Q: The target is a Streptomyces serine/threonine-protein kinase: MAGETPDQGEGRVINGRYRLLRTLGAGGMGRVWLAHDEELACEVAMKEIALPDVPMDASEPAQRIARARSEARHAARLRGHPHVATVHDVVEHEGLPWIVMEYVPDAVDLQAVIRSSGPLPPAQVARIGLAVLDALNTGHRIGILHRDVKPANILLAPNSSGDPYARVLLTDYGIALQPGSREPRITA

The starting minibinder is: SKALKELVEAIKKSKLSPKEIASFLDVLYPDFGEEGRKLKEKVKKVIEEGDENQKEKIIKLLEEFLKN

Backbone model:
Amino acid sequence: MAGETPDQGEGRVINGRYRLLRTLGAGGMGRVWLAHDEELACEVAMKEIALPDVPMDASEPAQRIARARSEARHAARLRGHPHVATVHDVVEHEGLPWIVMEYVPDAVDLQAVIRSSGPLPPAQVARIGLAVLDALNTGHRIGILHRDVKPANILLAPNSSGDPYARVLLTDYGIALQPGSREPRITA
Amino acid sequence: SKALKELVEAIKKSKLSPKEIASFLDVLYPDFGEEGRKLKEKVKKVIEEGDENQKEKIIKLLEEFLKN
Repeated sequence: MAGETPDQGEGRVINGRYRLLRTLGAGGMGRVWLAHDEELACEVAMKEIALPDVPMDASEPAQRIARARSEARHAARLRGHPHVATVHDVVEHEGLPWIVMEYVPDAVDLQAVIRSSGPLPPAQVARIGLAVLDALNTGHRIGILHRDVKPANILLAPNSSGDPYARVLLTDYGIALQPGSREPRITA
Repeated sequence: SKALKELVEAIKKSKLSPKEIASFLDVLYPDFGEEGRKLKEKVKKVIEEGDENQKEKIIKLLEEFLKN
């Protein structure tokens, strides 16, 4: 029974391609899952757009899907940037958008680091800031704004250097657009 | 502190809006205790006042905070 019956999230296959393995976290915009890409035989992160903190409005589901797809197209233009977690695709499953993105092994977000370990040394803050700024500058040059720069959207991950915060990655590019944002509506 | 000066120069040359800079700094400067909190309050006030030269005022606050 346990091997054939998926849990509420584990084992689900999204868009006929992505098998959910386990949650990586839950945020206000939805859960983030570790998933296996059955077509490419690799792991990805997938963001479920569930809005537990936003009142459900049946007239807006199509607008949220279109917005997610549009923002993912913009974010995909940042593919390969050393300080941006890559968005690979947006897929639709059961009427909801799912964001397919780079899985960053052993990552923690800056908010969690500050909460658990307290303030970082100034030199490390500056290094993280310069990396995030590089990502933001690149986005600006191609017309993409990240409107939700916060500690929870900055991932820190190790590399071979022994520094647990060697990699700095900005996430959730383009998903920061909110109903009633100051973004010009004529570009939608 | 030399690293922080480099960061401020990079922000100055960037196309970040005043609001983007404030969010960025609000996140990164809790490491500086009460002086960092005062800086963030001053930056927030500049944005709330809405002057056309918000970014220039914010950069000046950052440069003064770092003292050379």

A: All structures and effects on binding here come from computational predictions, not measurements.

Q: What does mutating the binder's phenylalanine 24 to tyrosine do?

A: Predicted affinity decreases. Phe24, in the binder's second helix, lies against target Gly129, Val132 and Leu133. Tyrosine hydrogen-bonds to the Gly129 backbone but loses Leu133, suggesting that a hydroxyl fits this nonpolar patch poorly. The starting sequence remains the working design.

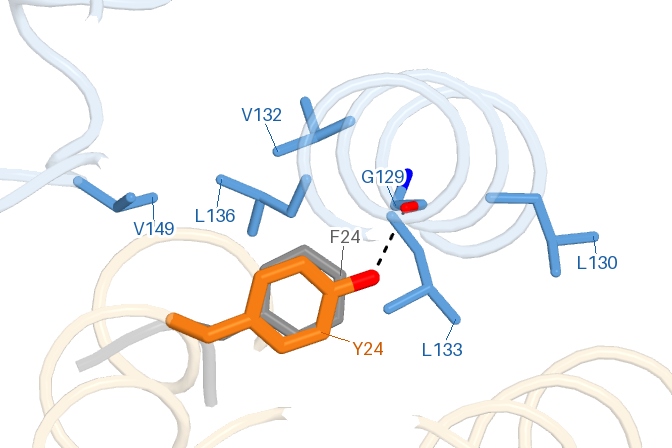
Phenylalanine 24 to tyrosine near target Gly129, Val132 and Leu133, with the old side chain gray, the new orange and target residues blue. Dashes in these pictures mark polar contacts in a single prediction; the description keeps to bonds found in a majority of the models.

Q: What about valine 27 to methionine with aspartate 31 to tyrosine?

A: Predicted affinity holds about steady, so neither is kept. Methionine trades target Lys150 for Val132, Val149, Pro151 and Ile154. Tyrosine adds target Ile114 but gives up aspartate's hydrogen bond to the Leu120 backbone. Gains and losses may cancel.

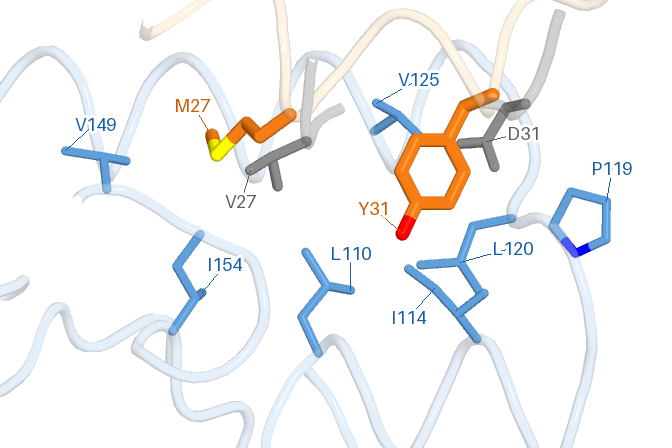
Valine 27 to methionine and aspartate 31 to tyrosine, near target Ile114, Leu120 and Ile154.

Q: And alanine 3 to glycine, leucine 28 to histidine and proline 30 to valine?

A: The design underperforms in silico and is dropped. Gly3, like alanine, only grazes the target. His28 keeps target Val125 and adds Ile128 and Gly129, though it brings a polar ring to nonpolar neighbors. Val30 loses proline's contact with target Ile114, and binder Asp31 loses its hydrogen bond. Any of these could contribute.

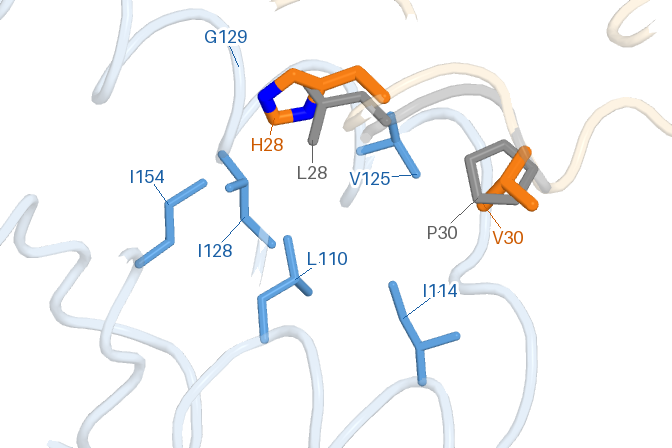
Leucine 28 to histidine and proline 30 to valine, near target Ile114 and Val125.

Q: How do leucine 4 to tyrosine, leucine 16 to alanine and serine 23 to glutamate fare?

A: They are expected to hurt badly and are discarded. The binder can no longer be placed reliably, so its new contacts are unknown. Leu4 rests on target Pro122 and Ala126, while Ser23 skims Val149. Shortening Leu16, a loop residue covering target Leu133 and Leu136, is one plausible cause.

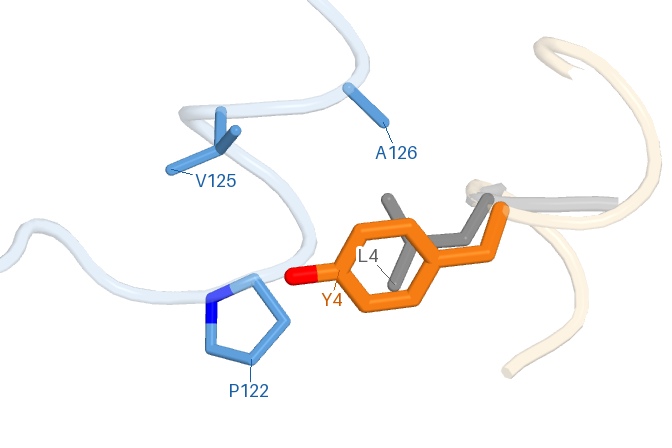
Leucine 4 to tyrosine, near target Pro122, Val125 and Ala126.

Q: What happens with alanine 10 to tyrosine, lysine 15 to glutamate and aspartate 31 to isoleucine?

A: Predicted affinity increases, making this the working design. Where alanine hardly reaches from the first helix, Tyr10 lies along target Leu130, Leu133, Asp134 and Asn137, hydrogen-bonding to Asp134. Unlike the loosely touching lysine, Glu15 makes backbone hydrogen bonds to target Asn137 and His140 and meets Arg141, whose charge should suit it. Ile31 keeps target Val125 but loses Pro119 and Leu120. No single mutation can be credited.

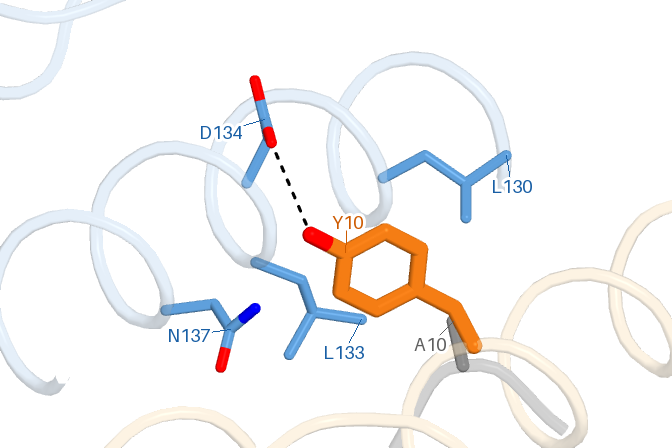
Alanine 10 to tyrosine, near target Leu130, Leu133, Asp134 and Asn137.

Q: Next, leucine 4 to valine, isoleucine 11 to tryptophan and phenylalanine 24 to tyrosine?

A: Predicted affinity falls steeply, and none is kept. No dependable binding arrangement emerges. Tyr24 is already unfavorable alone, tryptophan may be too bulky where Ile11 meets target Leu133, and valine may fall short of target Pro122 and Ala126.

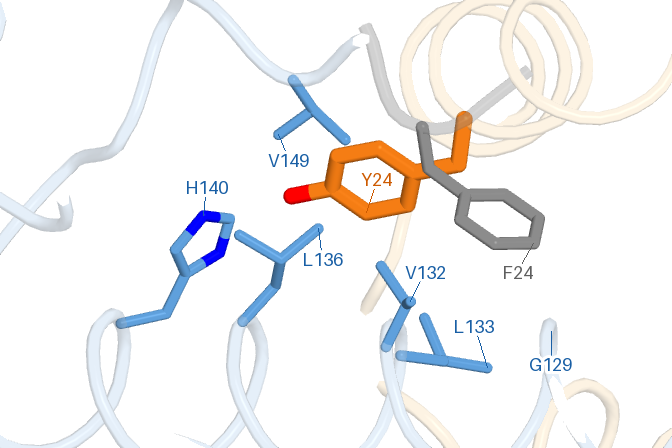
Phenylalanine 24 to tyrosine, near target Val132, Leu133 and Leu136.

Q: What of alanine 3 to arginine, glutamate 15 to aspartate and valine 27 to threonine?

A: These are expected to hurt and are left behind. Arg3 still touches target Ala123, Asp15 keeps the backbone bonds and forms a salt bridge with target Arg141, and Thr27 adds target Val149 to Lys150 and Ile154. The contacts do not explain the decline.

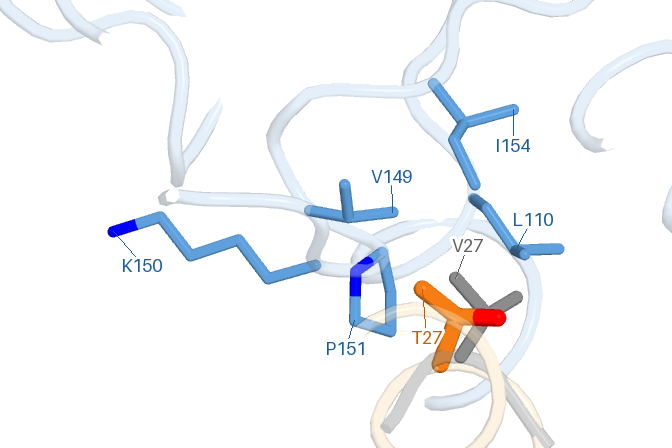
Valine 27 to threonine, near target Val149, Lys150 and Ile154.

Q: And leucine 7 to lysine, phenylalanine 24 to valine and proline 30 to alanine?

A: The design underperforms severely in silico and is rejected. Its position on the target becomes uncertain. Valine probably cannot fill Phe24's place against target Gly129, Val132, Leu133 and Leu136. Lysine also adds charge where Leu7 meets target Ala126 and Gly129, whereas Pro30 has little contact to lose.

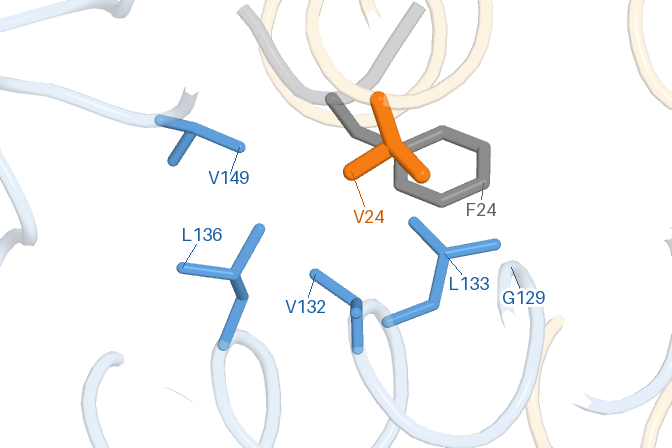
Phenylalanine 24 to valine, near target Gly129, Val132, Leu133 and Leu136.

Q: How about glutamate 15 to valine with glutamate 20 to aspartate?

A: Predicted affinity decreases sharply, so both glutamates stay. Val15 loses the backbone bond to target His140 and offers Arg141 no opposite charge. Asp20 still hydrogen-bonds to target His140 but, being shorter, no longer nestles against it or Leu145.

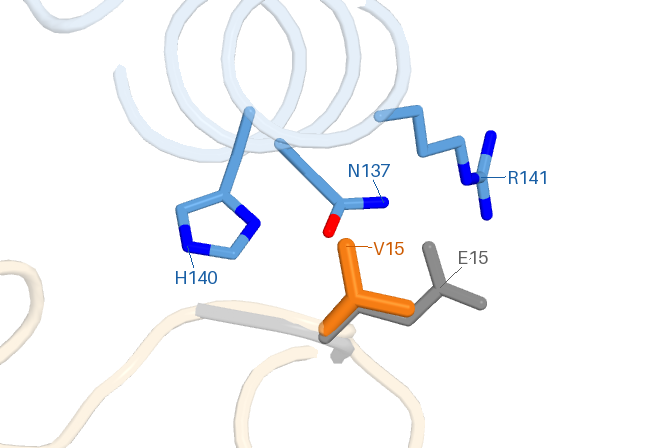
Glutamate 15 to valine, near target Asn137, His140 and Arg141.

Q: What do serine 23 to valine and phenylalanine 24 to serine do?

A: The pair is expected to hurt greatly and is dropped. Val23 loses serine's faint contacts, and Ser24 retains only target Leu133, leaving Gly129, Val132 and Leu136. Losing the ring's nonpolar surface is the likelier cause.

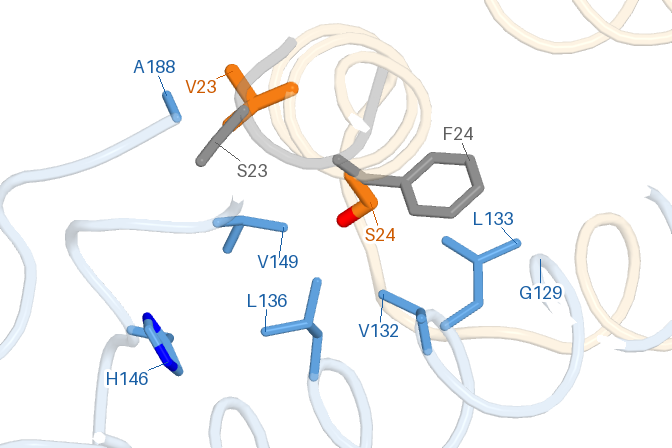
Serine 23 to valine and phenylalanine 24 to serine, near target Leu133 and Val149.

Q: And glutamate 20 to aspartate with phenylalanine 24 to tyrosine?

A: A large drop in predicted affinity rules this design out. Asp20 loses the hydrogen bond to target His140 and the contact with Leu145, while Tyr24 shifts from target Gly129 and Val132 toward Val149. Binder Glu15 also loses its backbone bonds, suggesting that the disturbance spreads to the loop.

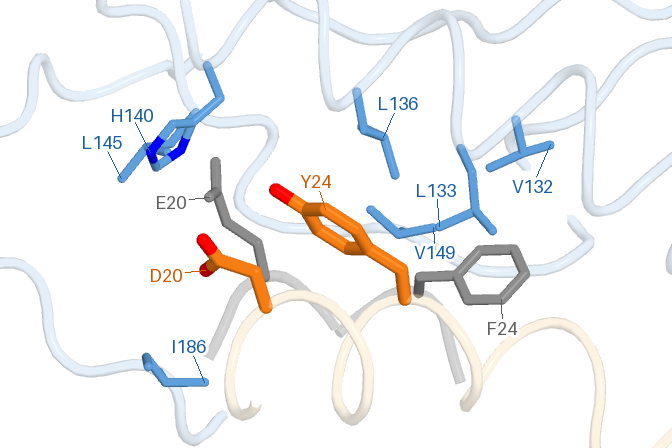
Glutamate 20 to aspartate and phenylalanine 24 to tyrosine, near target Leu133, His140 and Leu145.

Q: What about aspartate 26 to asparagine?

A: It outperforms in silico and joins the working design. Both side chains only brush target Val149 and Pro151 from the second helix. Removing a charge beside nonpolar residues might help, but the contacts give no clear explanation.

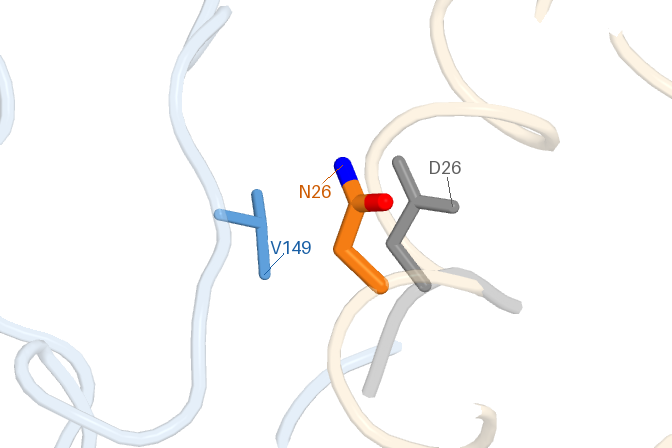
Aspartate 26 to asparagine, near target Val149.

Q: Then serine 1 to valine, glutamate 6 to threonine and serine 14 to alanine?

A: Predicted affinity decreases, and none carries forward. Before and after, these positions just skim target Pro122, Leu130 and Asn137, respectively. The contacts leave this unexplained, though threonine may suit the first helix less than glutamate does.

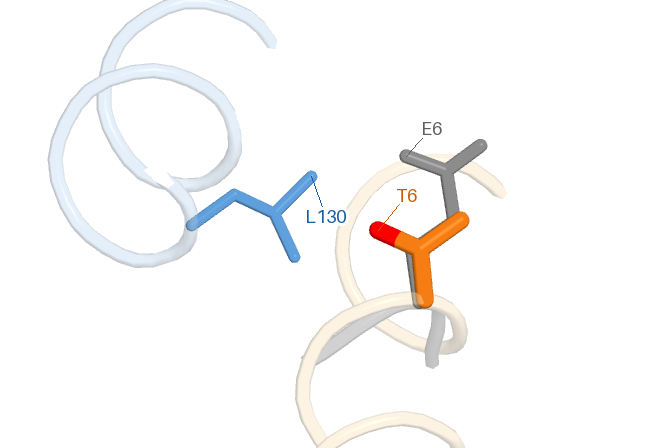
Glutamate 6 to threonine, near target Leu130.

Q: How do glutamate 6 to aspartate, leucine 16 to glutamate and proline 30 to asparagine fare?

A: They underperform by a wide margin in silico and are discarded. Positions 6 and 30 remain peripheral. Glu16 gives up leucine's close fit against target Leu136 and Asn137, and binder Glu15 loses its bond to Asn137. A charge replacing the loop's nonpolar anchor is the leading suspect.

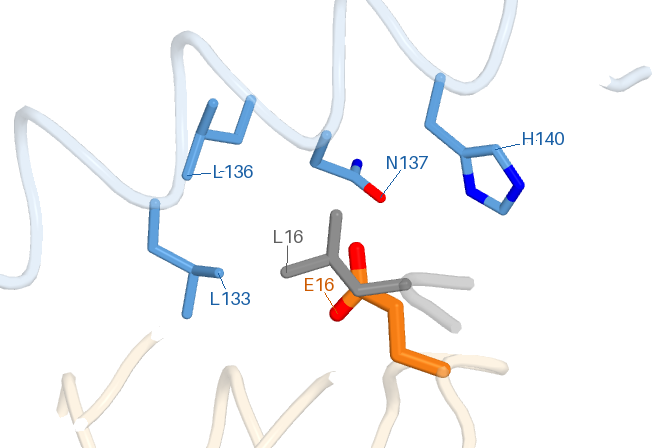
Leucine 16 to glutamate, near target Leu136, Asn137 and His140.

Q: What does leucine 7 to aspartate do?

A: Predicted affinity is essentially unchanged, and leucine stays. Aspartate keeps target Ala126 and Leu130, swaps Gly129 for Leu133 and hydrogen-bonds to the Leu130 backbone. That bond may offset the loss of nonpolar surface.

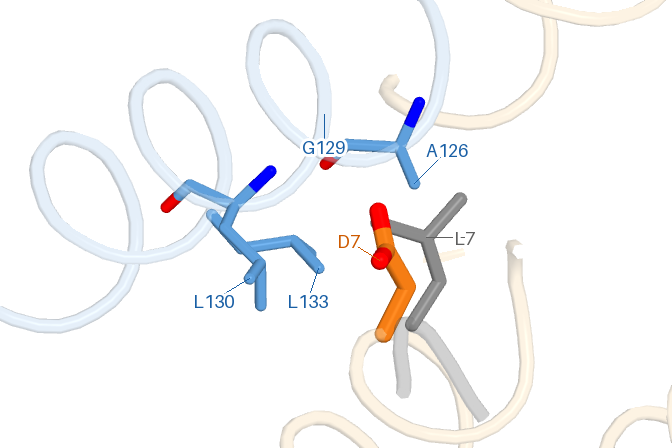
Leucine 7 to aspartate, near target Ala126, Leu130 and Leu133.

Q: And lysine 19 to arginine, glutamate 20 to aspartate and serine 23 to tyrosine?

A: The combination is expected to hurt substantially and is set aside. Arg19 gains a glancing contact with target Glu183, and Tyr23 adds target Arg147 to Val149. Asp20 keeps its bond to target His140 but again loses the close fit against His140 and Leu145, which may outweigh those additions.

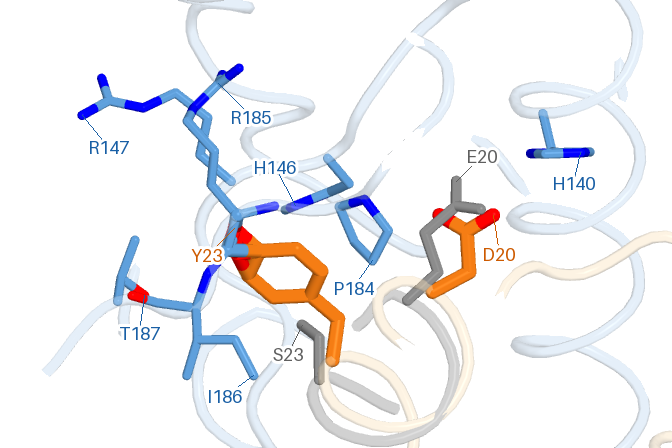
Glutamate 20 to aspartate and serine 23 to tyrosine, near target His140 and Arg147.

Q: What about leucine 4 to tyrosine with glutamate 6 to lysine?

A: These are expected to help, and both enter the working design. Tyr4 covers the same target Pro122, Val125 and Ala126 as leucine, perhaps more fully with its broad ring. Lys6, like glutamate, only grazes target Leu130. Their effects cannot be separated, but the earlier setback involving Tyr4 may stem from its companion mutations.

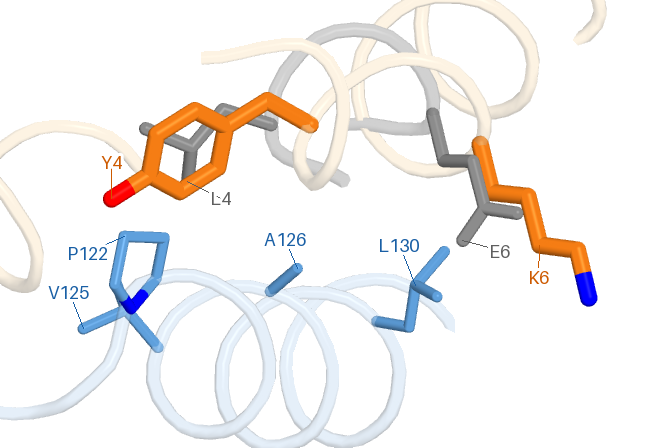
Leucine 4 to tyrosine and glutamate 6 to lysine, near target Pro122, Ala126 and Leu130.

Q: And tyrosine 10 to histidine?

A: Predicted affinity hardly moves, so tyrosine remains. Histidine keeps target Leu130 but loses Leu133, Asn137 and the hydrogen bond to Asp134, suggesting that these contacts matter less than they appear to.

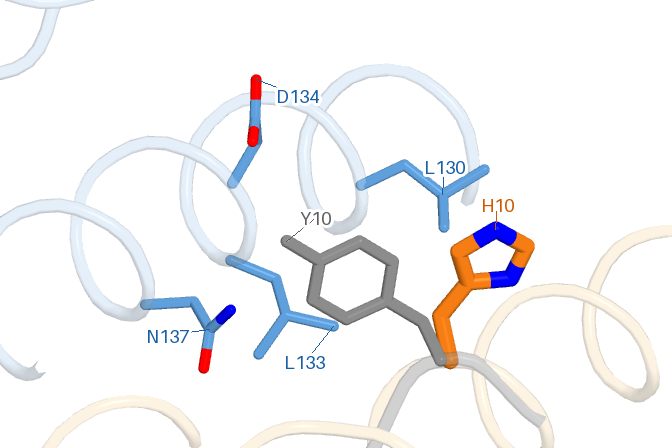
Tyrosine 10 to histidine, near target Leu130, Leu133 and Asp134.

Q: Which design is best overall?

A: The working design, carrying Tyr4, Lys6, Tyr10, Glu15, Asn26 and Ile31, far outperforms the start in silico and has a confidently modelled interface: SKAYKKLVEYIKKSELSPKEIASFLNVLYPIFGEEGRKLKEKVKKVIEEGDENQKEKIIKLLEEFLKN

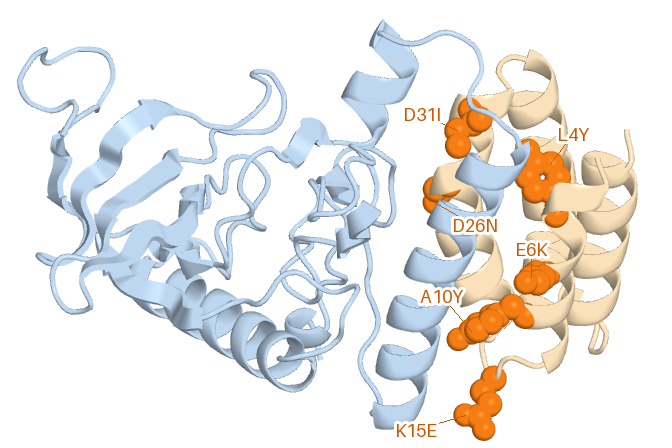
The final complex, with the target pale blue, the binder pale orange and mutated side chains as orange spheres.

Q: What does this target want from a binder?

A: The predictions favor nonpolar coverage of the target helix around Val132, Leu133 and Leu136, supplied by binder Phe24 and Leu16. At the polar end, they favor binder Glu15 beside target Arg141 and Glu20 reaching His140 and Leu145. At the other end, binder Tyr4 and Ile31 cover target Val125, though both arrive with other mutations. Neutral asparagine is preferred to aspartate at binder position 26, while positions 7 and 10 tolerate aspartate and histidine, respectively.

The predictions argue against tyrosine at binder position 24. Smaller residues there, alanine or glutamate at 16, and aspartate at 20 also look best avoided, although they appear only in combinations. An extra contact or hydrogen bond does not by itself mean higher predicted affinity.